Engineer: The binder covers a patch of loops and neighbouring helices on a DUF4325 domain-containing protein from uncultured Bacteroides sp.

Target: MKTIRLTQAHRGPNSTMFTGRKQGYQVREELKLNQCDKDREEYEISVPEGTTSFNPSFFLGLFYESICNLGGIDNFHEKYKITFEDEDPEVIKCLKEDIADNERQAVIEYNNRK

Starting 80-residue minibinder: QYNFSKDETIILTAREFEDMFANLIPVSSKNADTVILKAEGKTVLIELIDKNGNVSTVPEPATEEMYKEIEKLYRRQQHR

A model of the two together, with the target as the first chain:
């Protein structure tokens, strides 16, 4: 399993939050996730320390096309594992809730695609 | 209507404000770099600060939805 690290620069200047669908798509291009989607590797995607929110807009820009390319949320989970560099259990809980909400929104958009 | 039991202040970039509050607070941050939310009693004050440091302030009535988002961010920013 290979690791892709999200960074403070991906949040943007002066931000502790991942926001913006265009920003998420730009990071997707920088990380070459279209190529990763097609290979046989599994990836850990690490969320950097100091992140206070991982918003649906950014998640959709980053991963919606991966969910589509992989054929749904279950295959997405097999390909990508989202992890958190923060060690505080309360921070991890908050970010896990963000990811769960983001994935629900992505599934809705994916189901409406057809 | 909502009444905040304590005063809470959140500092956001304009992009963060638009991403999180555009559907809850009818205030545009297009000309701002920084948005400060000050929750006081039954009011949320939105301070818009442009790139030159000019400040405009817009009061909005507090709602439960505003409280939920402001409280979530406030607690996360205070967490260590």
């Amino acid at each position: 399993m290979k690791t892709i690290r999200l960074t403070q620069a991906h949040r943007g200047p002066n931000s502790t939050m991942f926001t913006g669908r265009k920003q998420g798509y730009q990071v997707r291009e920088e990380l070459k996730l279209n190529q990763c989607d097609k290979d046989r590797e599994e990836y850990e995607i690490s969320v950097p320390e100091g992140t206070t929110s991982f918003n649906p807009s950014f998640f959709l820009g980053l991963f919606y096309e991966s969910i589509c390319n992989l054929g749904g949320i279950d295959n997405f989970h097999e390909k990508y594992k989202i992890t958190f560099e923060d060690e505080d259990p309360e921070v991890i809980k908050c970010l896990k809730e963000d990811i769960a909400d983001n994935e629900r929104q992505a599934v809705i958009e994916y189901n409406n695609r057809k | 209507q909502y009444n905040f039991s304590k005063d809470e202040t959140i500092i956001l970039t304009a992009r963060e404000f638009e991403d999180m509050f555009a559907n809850l607070i009818p205030v545009s941050s297009k000309n701002a770099d920084t948005v400060i939310l000050k929750a006081e009693g039954k009011t949320v004050l939105i301070e818009l600060i442009d790139k030159n440091g000019n400040v405009s302030t817009v009061p909005e009535p507090a709602t439960e939805e505003m409280y939920k988002e402001i409280e979530k961010l406030y607690r996360r920013q205070q967490h260590r």

Analyst: Every structure and binding change here is a computed prediction, not an observation.

Engineer: The first candidate is K6→S/A39→L/I49→Y/T57→P, at binder positions without lasting target contact. How does it fare?

Analyst: It is predicted to bind far worse, with no reliable placement. Contacts don't explain that; proline in a strand or bulkier side chains may disturb the fold.

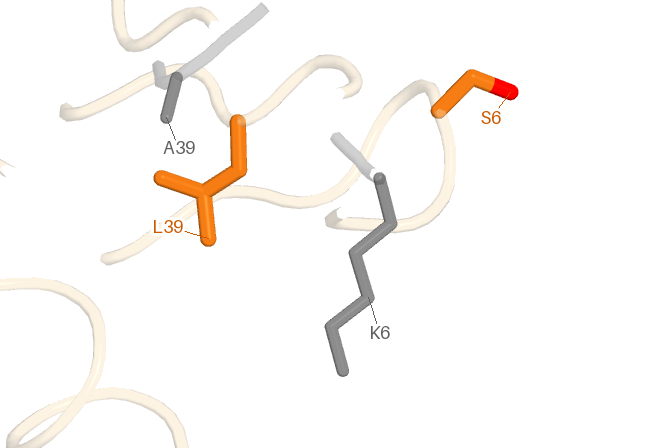
K6→S and A39→L, with no target residue nearby; close-ups show old side chains gray, new ones orange and target residues blue. In every panel, a dashed line is a polar contact in that particular model; the discussion ignores those that don't recur across predictions.

Engineer: And L12→V/R76→Q/Q77→V/H79→K? L12 and Q77 graze target M17. R76 hydrogen-bonds to the target's T52 and C94 backbone and salt-bridges D98; H79 meets target D88 and E90.

Analyst: This is computed to be strongly unfavorable, and its position is uncertain. Losing R76's charge pairing may contribute.

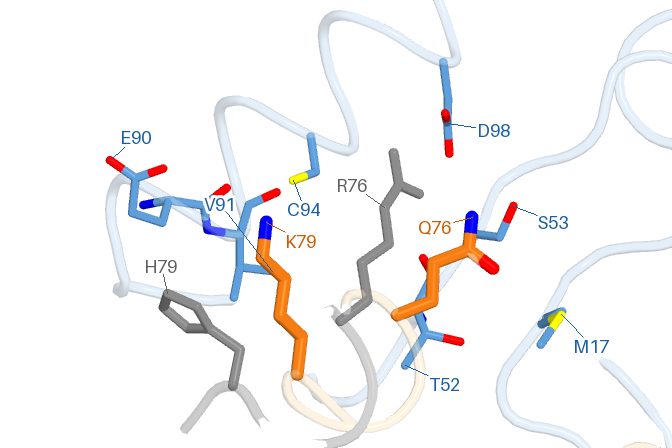
R76→Q and H79→K near target T52, E90 and D98.

Engineer: What about Q77→L/H79→R? Q77 brushes target M17, while H79 hydrogen-bonds to target D88 and rests against E90.

Analyst: It is predicted to bind better and becomes the parent sequence. L77 settles against target T52, while R79 only skims E90 and binder M20 loosens from target M17. Leucine's nonpolar contact may outweigh those losses, though neither edit is isolated.

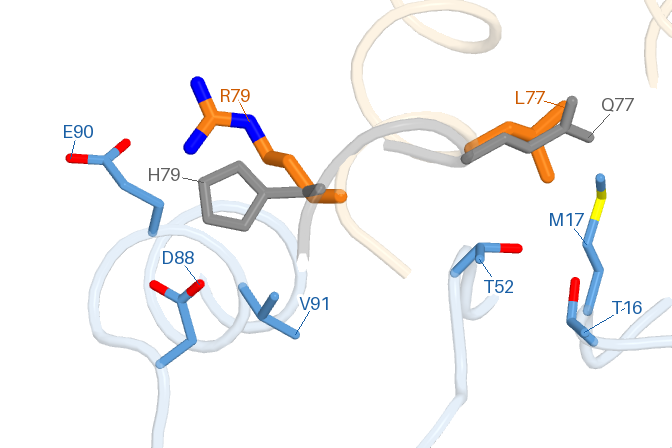
Q77→L and H79→R near target M17, T52 and E90.

Engineer: R15→Q/E47→L/K68→E/I70→L? Only R15 contacts the target, hydrogen-bonding to Q23 and the R11 backbone.

Analyst: Predicted binding is much worse, without a dependable pose. Glutamine may miss arginine's partners, but the other edits could matter too.

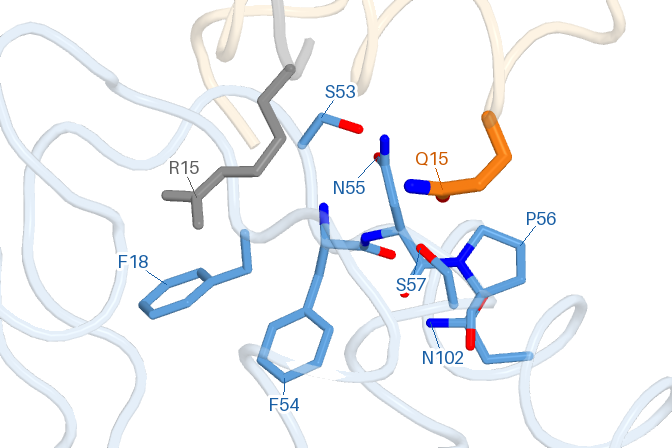
R15→Q with target F18, N55 and S57.

Engineer: T13→M/D19→S/L73→G/R79→K? D19 hydrogen-bonds to target N55, S57 and the G20 backbone. L73 lies against target M17; T13 and R79 make glancing contacts.

Analyst: The set is computed to be very unfavorable, leaving the docking unresolved. Serine probably cannot span aspartate's partners, and glycine removes nonpolar bulk.

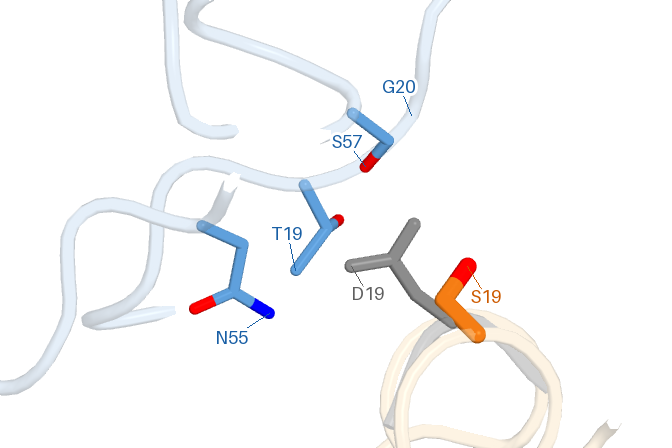
D19→S near target G20, N55 and S57.

Engineer: R15→H/M20→V/L73→Y/L77→M? R15 holds target R11 and Q23, M20 grazes target M17 and N55, and L73 and L77 meet target M17 and T52 respectively.

Analyst: Predicted binding is about unchanged, so the parent sequence stays. H15 loses arginine's bonds, and V20 and M77 touch only lightly. Y73 contacts target M17 and S53, while binder T13 and E16 gain contacts, perhaps compensating. R15 thus appears replaceable in some settings.

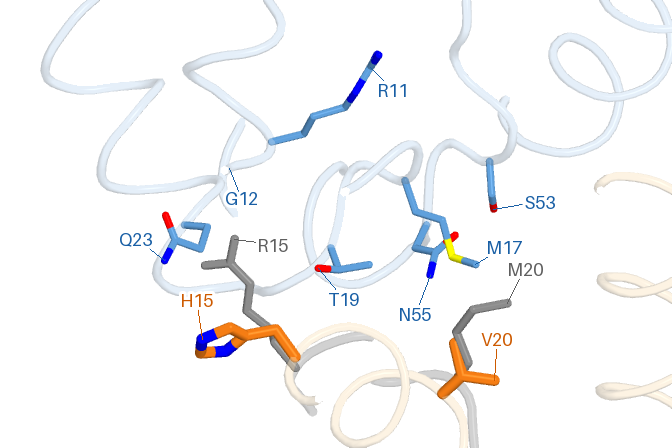
R15→H and M20→V near target R11, Q23 and N55.

Engineer: I11→K/E16→D/M20→N/E60→V? E16 hydrogen-bonds to target S15 and leans on M17, and M20 skims target M17 and N55. The others make no steady contact.

Analyst: This candidate is computed to be favorable and becomes the parent sequence. D16 hydrogen-bonds to target S15 and T19, and N20 to target N55. Binder L12 and L77 close onto target M17, and T13 onto target N14. Shorter polar side chains plausibly let the surfaces fit more closely.

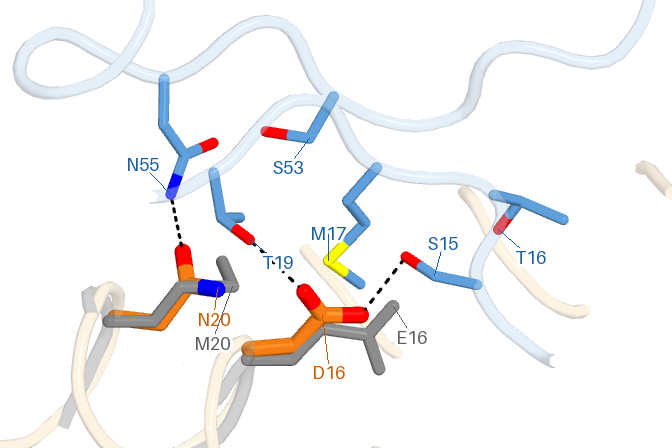
E16→D and M20→N near target S15, T19 and N55.

Engineer: T13→S/R76→P/R79→Y/R80→E? T13 meets target N14 and S15, R76 holds target T52 and D98, R79 grazes target E90, and R80 contacts target T16, G50 and T52.

Analyst: It is predicted to bind much worse, with no trustworthy arrangement. Proline likely distorts the second helix, besides removing the salt bridge.

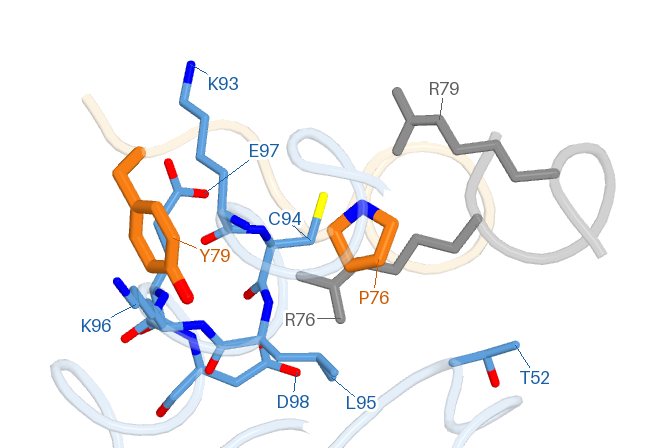
R76→P and R79→Y near target T52, C94 and D98.

Engineer: L12→S/D19→E? L12 sits against target M17, and D19 bonds to target G20, N55 and S57.

Analyst: The pair is computed to be highly unfavorable, and no clear pose emerges. Glutamate keeps the charge but may overreach, while serine gives up nonpolar contact. Either could be responsible.

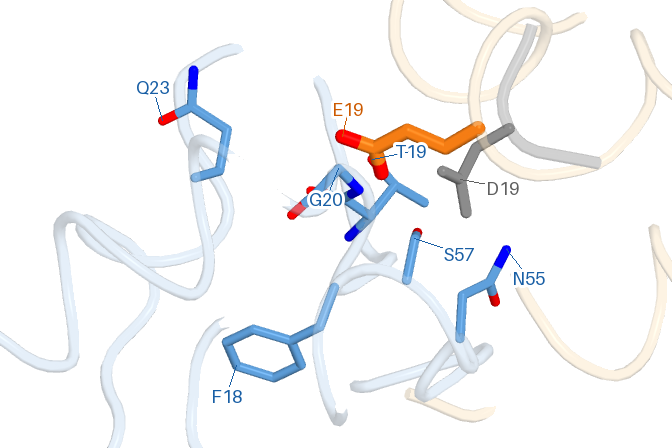
D19→E near target G20, N55 and S57.

Engineer: D7→N/I46→V/P61→E/E69→Q? None of these maintains contact with the target.

Analyst: It is predicted to bind better and is the new parent sequence. The replacements make no lasting target contact either, so the interface offers no explanation.

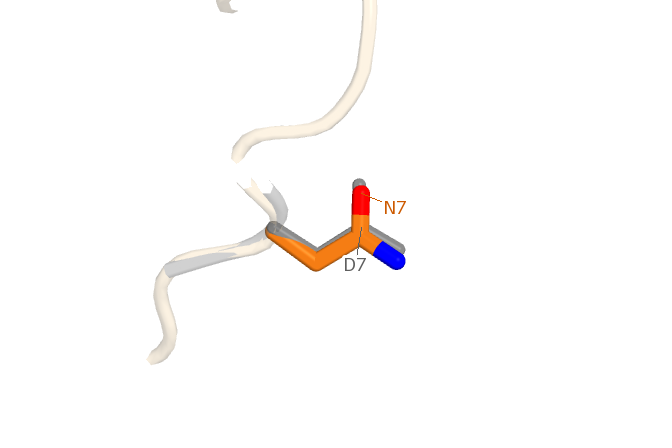
D7→N, with no target residue nearby.

Engineer: L12→A/R15→I/D16→P/L77→Q? L12 and L77 flank target M17, R15 bonds to target R11 and T19, and D16 to target S15 and T19.

Analyst: Predicted binding is far worse, with placement uncertain. Hydrogen-bonding groups and nonpolar cover go together, and proline may bend the first helix.

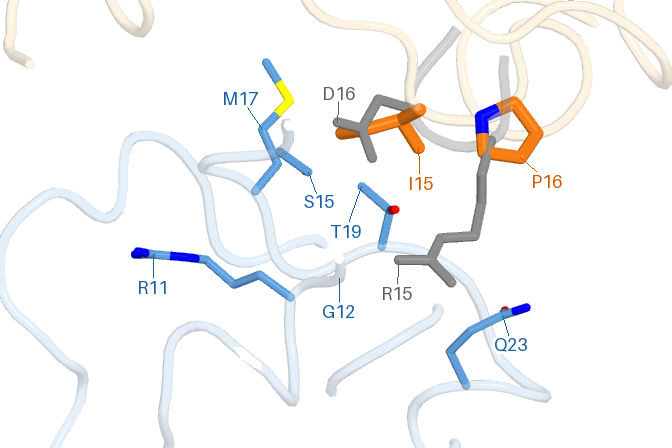
R15→I and D16→P near target R11, S15 and T19.

Engineer: T13→A/R15→Y/R76→M/R79→M? T13 touches target N14 and S15, R15 holds target R11 and T19, R76 holds target T52 and D98, and R79 brushes target E90.

Analyst: These edits are computed to be strongly unfavorable and yield no convincing complex. Methionine offers length but no charge for target D98, one possible cause.

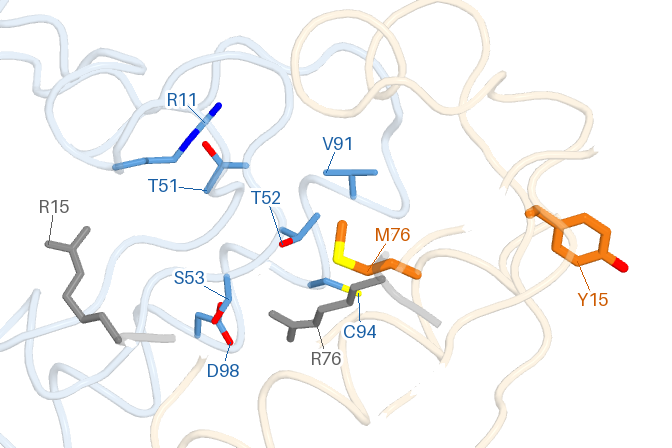
R15→Y and R76→M with target R11, T52 and D98.

Engineer: R15→N/R76→Q/R79→W/R80→L? R15 bonds to target R11 and T19, R76 pairs with target D98, R79 skims target E90, and R80 lies against target T16 and T52.

Analyst: The candidate is predicted to bind much worse, its orientation undetermined. Stripping positive charge near the acidic target helix probably hurts.

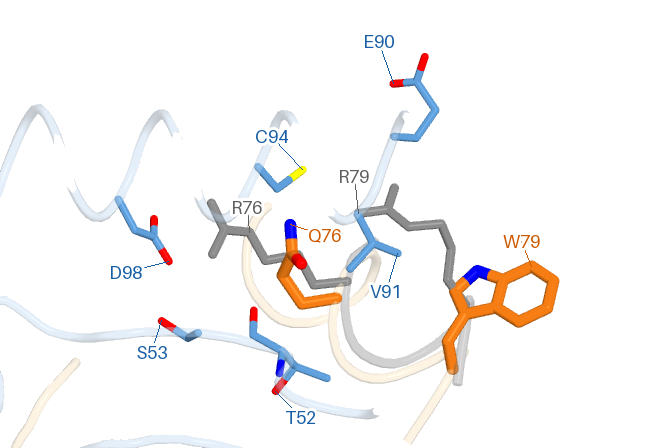
R76→Q and R79→W near target E90 and D98.

Engineer: N20→D/R76→L? N20 hydrogen-bonds to target N55; R76 bonds to the target's T52 backbone and salt-bridges D98.

Analyst: It is computed to be very unfavorable. D20 keeps the N55 bond, and L76 nestles against target T52, V91 and C94, but arginine's polar links vanish. Binder K72 takes over target D98, while T13 and L77 lose contacts. Nonpolar packing seems a poor substitute, though D20's added charge may also cost something.

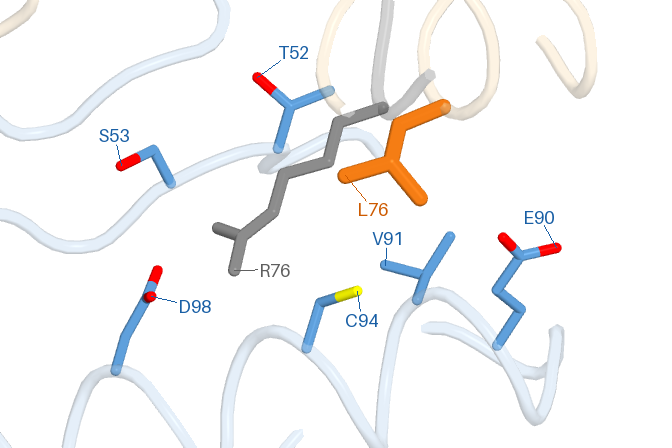
R76→L near target T52, V91, C94 and D98.

Engineer: D16→A/N20→S? D16 hydrogen-bonds to target S15 and T19, and N20 to target N55.

Analyst: Binding is predicted to be far worse. S20 still bonds to N55, but A16 merely touches target M17, and binder L12 and L77 let go of it. Even with a new salt bridge from binder K72 to target D98, losing aspartate's bonds likely costs too much.

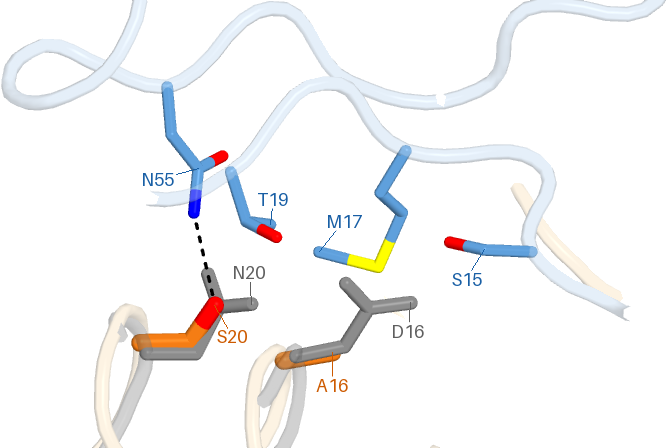
D16→A and N20→S near target S15, T19 and N55.

Engineer: L12→F/L73→H/R76→Q/R79→E? Both leucines contact target M17, R76 holds target T52 and D98, and R79 grazes target E90.

Analyst: This is computed to be highly unfavorable, with no settled binding mode. E79 may repel target E90 just as the salt bridge disappears.

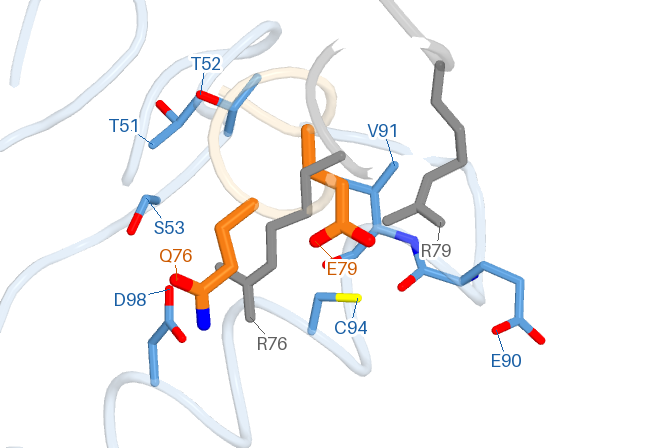
R76→Q and R79→E near target E90 and D98.

Engineer: R15→K/D16→G/K72→F/R80→L? R15 and D16 both bond to target T19, K72 brushes target D98, and R80 meets target T16 and T52.

Analyst: It is predicted to bind far worse and cannot be placed reliably. Glycine removes D16's side-chain bonds and may loosen the helix.

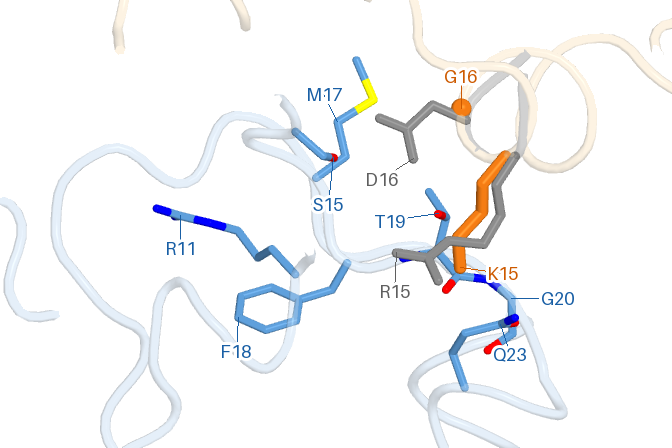
R15→K and D16→G near target R11, S15 and T19.

Engineer: Y2→F/D16→E/N20→Q/R79→H? Y2 has no regular target partner, D16 bonds to target S15 and T19, N20 bonds to target N55, and R79 skims target E90.

Analyst: The combination is computed to be strongly unfavorable. E16 bonds to target S15 and the T16 backbone but misses T19. Q20 keeps target N55, and H79 rests against target E90. Binder L12 and T13 lose contacts, suggesting that longer side chains prop the surfaces apart.

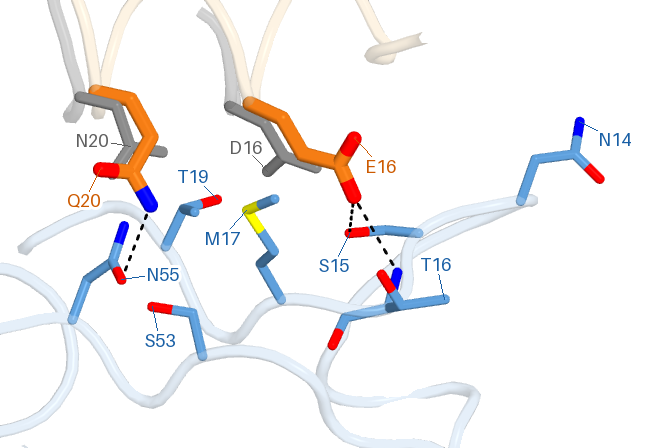
D16→E and N20→Q near target S15, T19 and N55.

Engineer: Which design comes out best overall?

Analyst: The one combining Q77→L/H79→R, I11→K/E16→D/M20→N/E60→V and D7→N/I46→V/P61→E/E69→Q. It is predicted to bind far better than the start, with a confidently modelled interface.

Final sequence: QYNFSKNETIKLTARDFEDNFANLIPVSSKNADTVILKAEGKTVLVELIDKNGNVSTVPVEATEEMYKQIEKLYRRLQRR

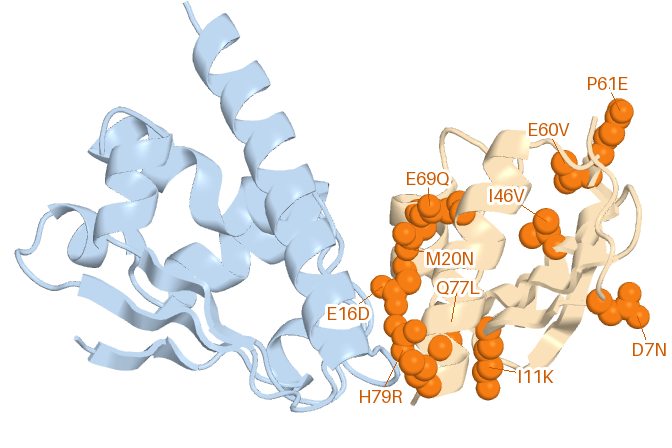
The final complex, with the target pale blue, the binder pale orange and side chains differing from the start as orange spheres.

Engineer: What does this target want from a binder?

Analyst: The predictions favor short polar side chains on the binder's first helix: D16 for target S15 and T19, D19 for target G20, N55 and S57, and N20 for target N55. They favor nonpolar cover of target M17 by binder L12, L73 and L77, and arginine at binder position 76 to link the target's T52 backbone with D98. Binder T13, R15 and R80 add support, although histidine at 15 and tyrosine at 73 are tolerated in one combination.

They disfavor lengthening or stripping back the side chains at 16 and 19, removing the charge at 76, and putting proline or glycine in the interface helices. Because edits always arrive in groups, each preference remains an inference.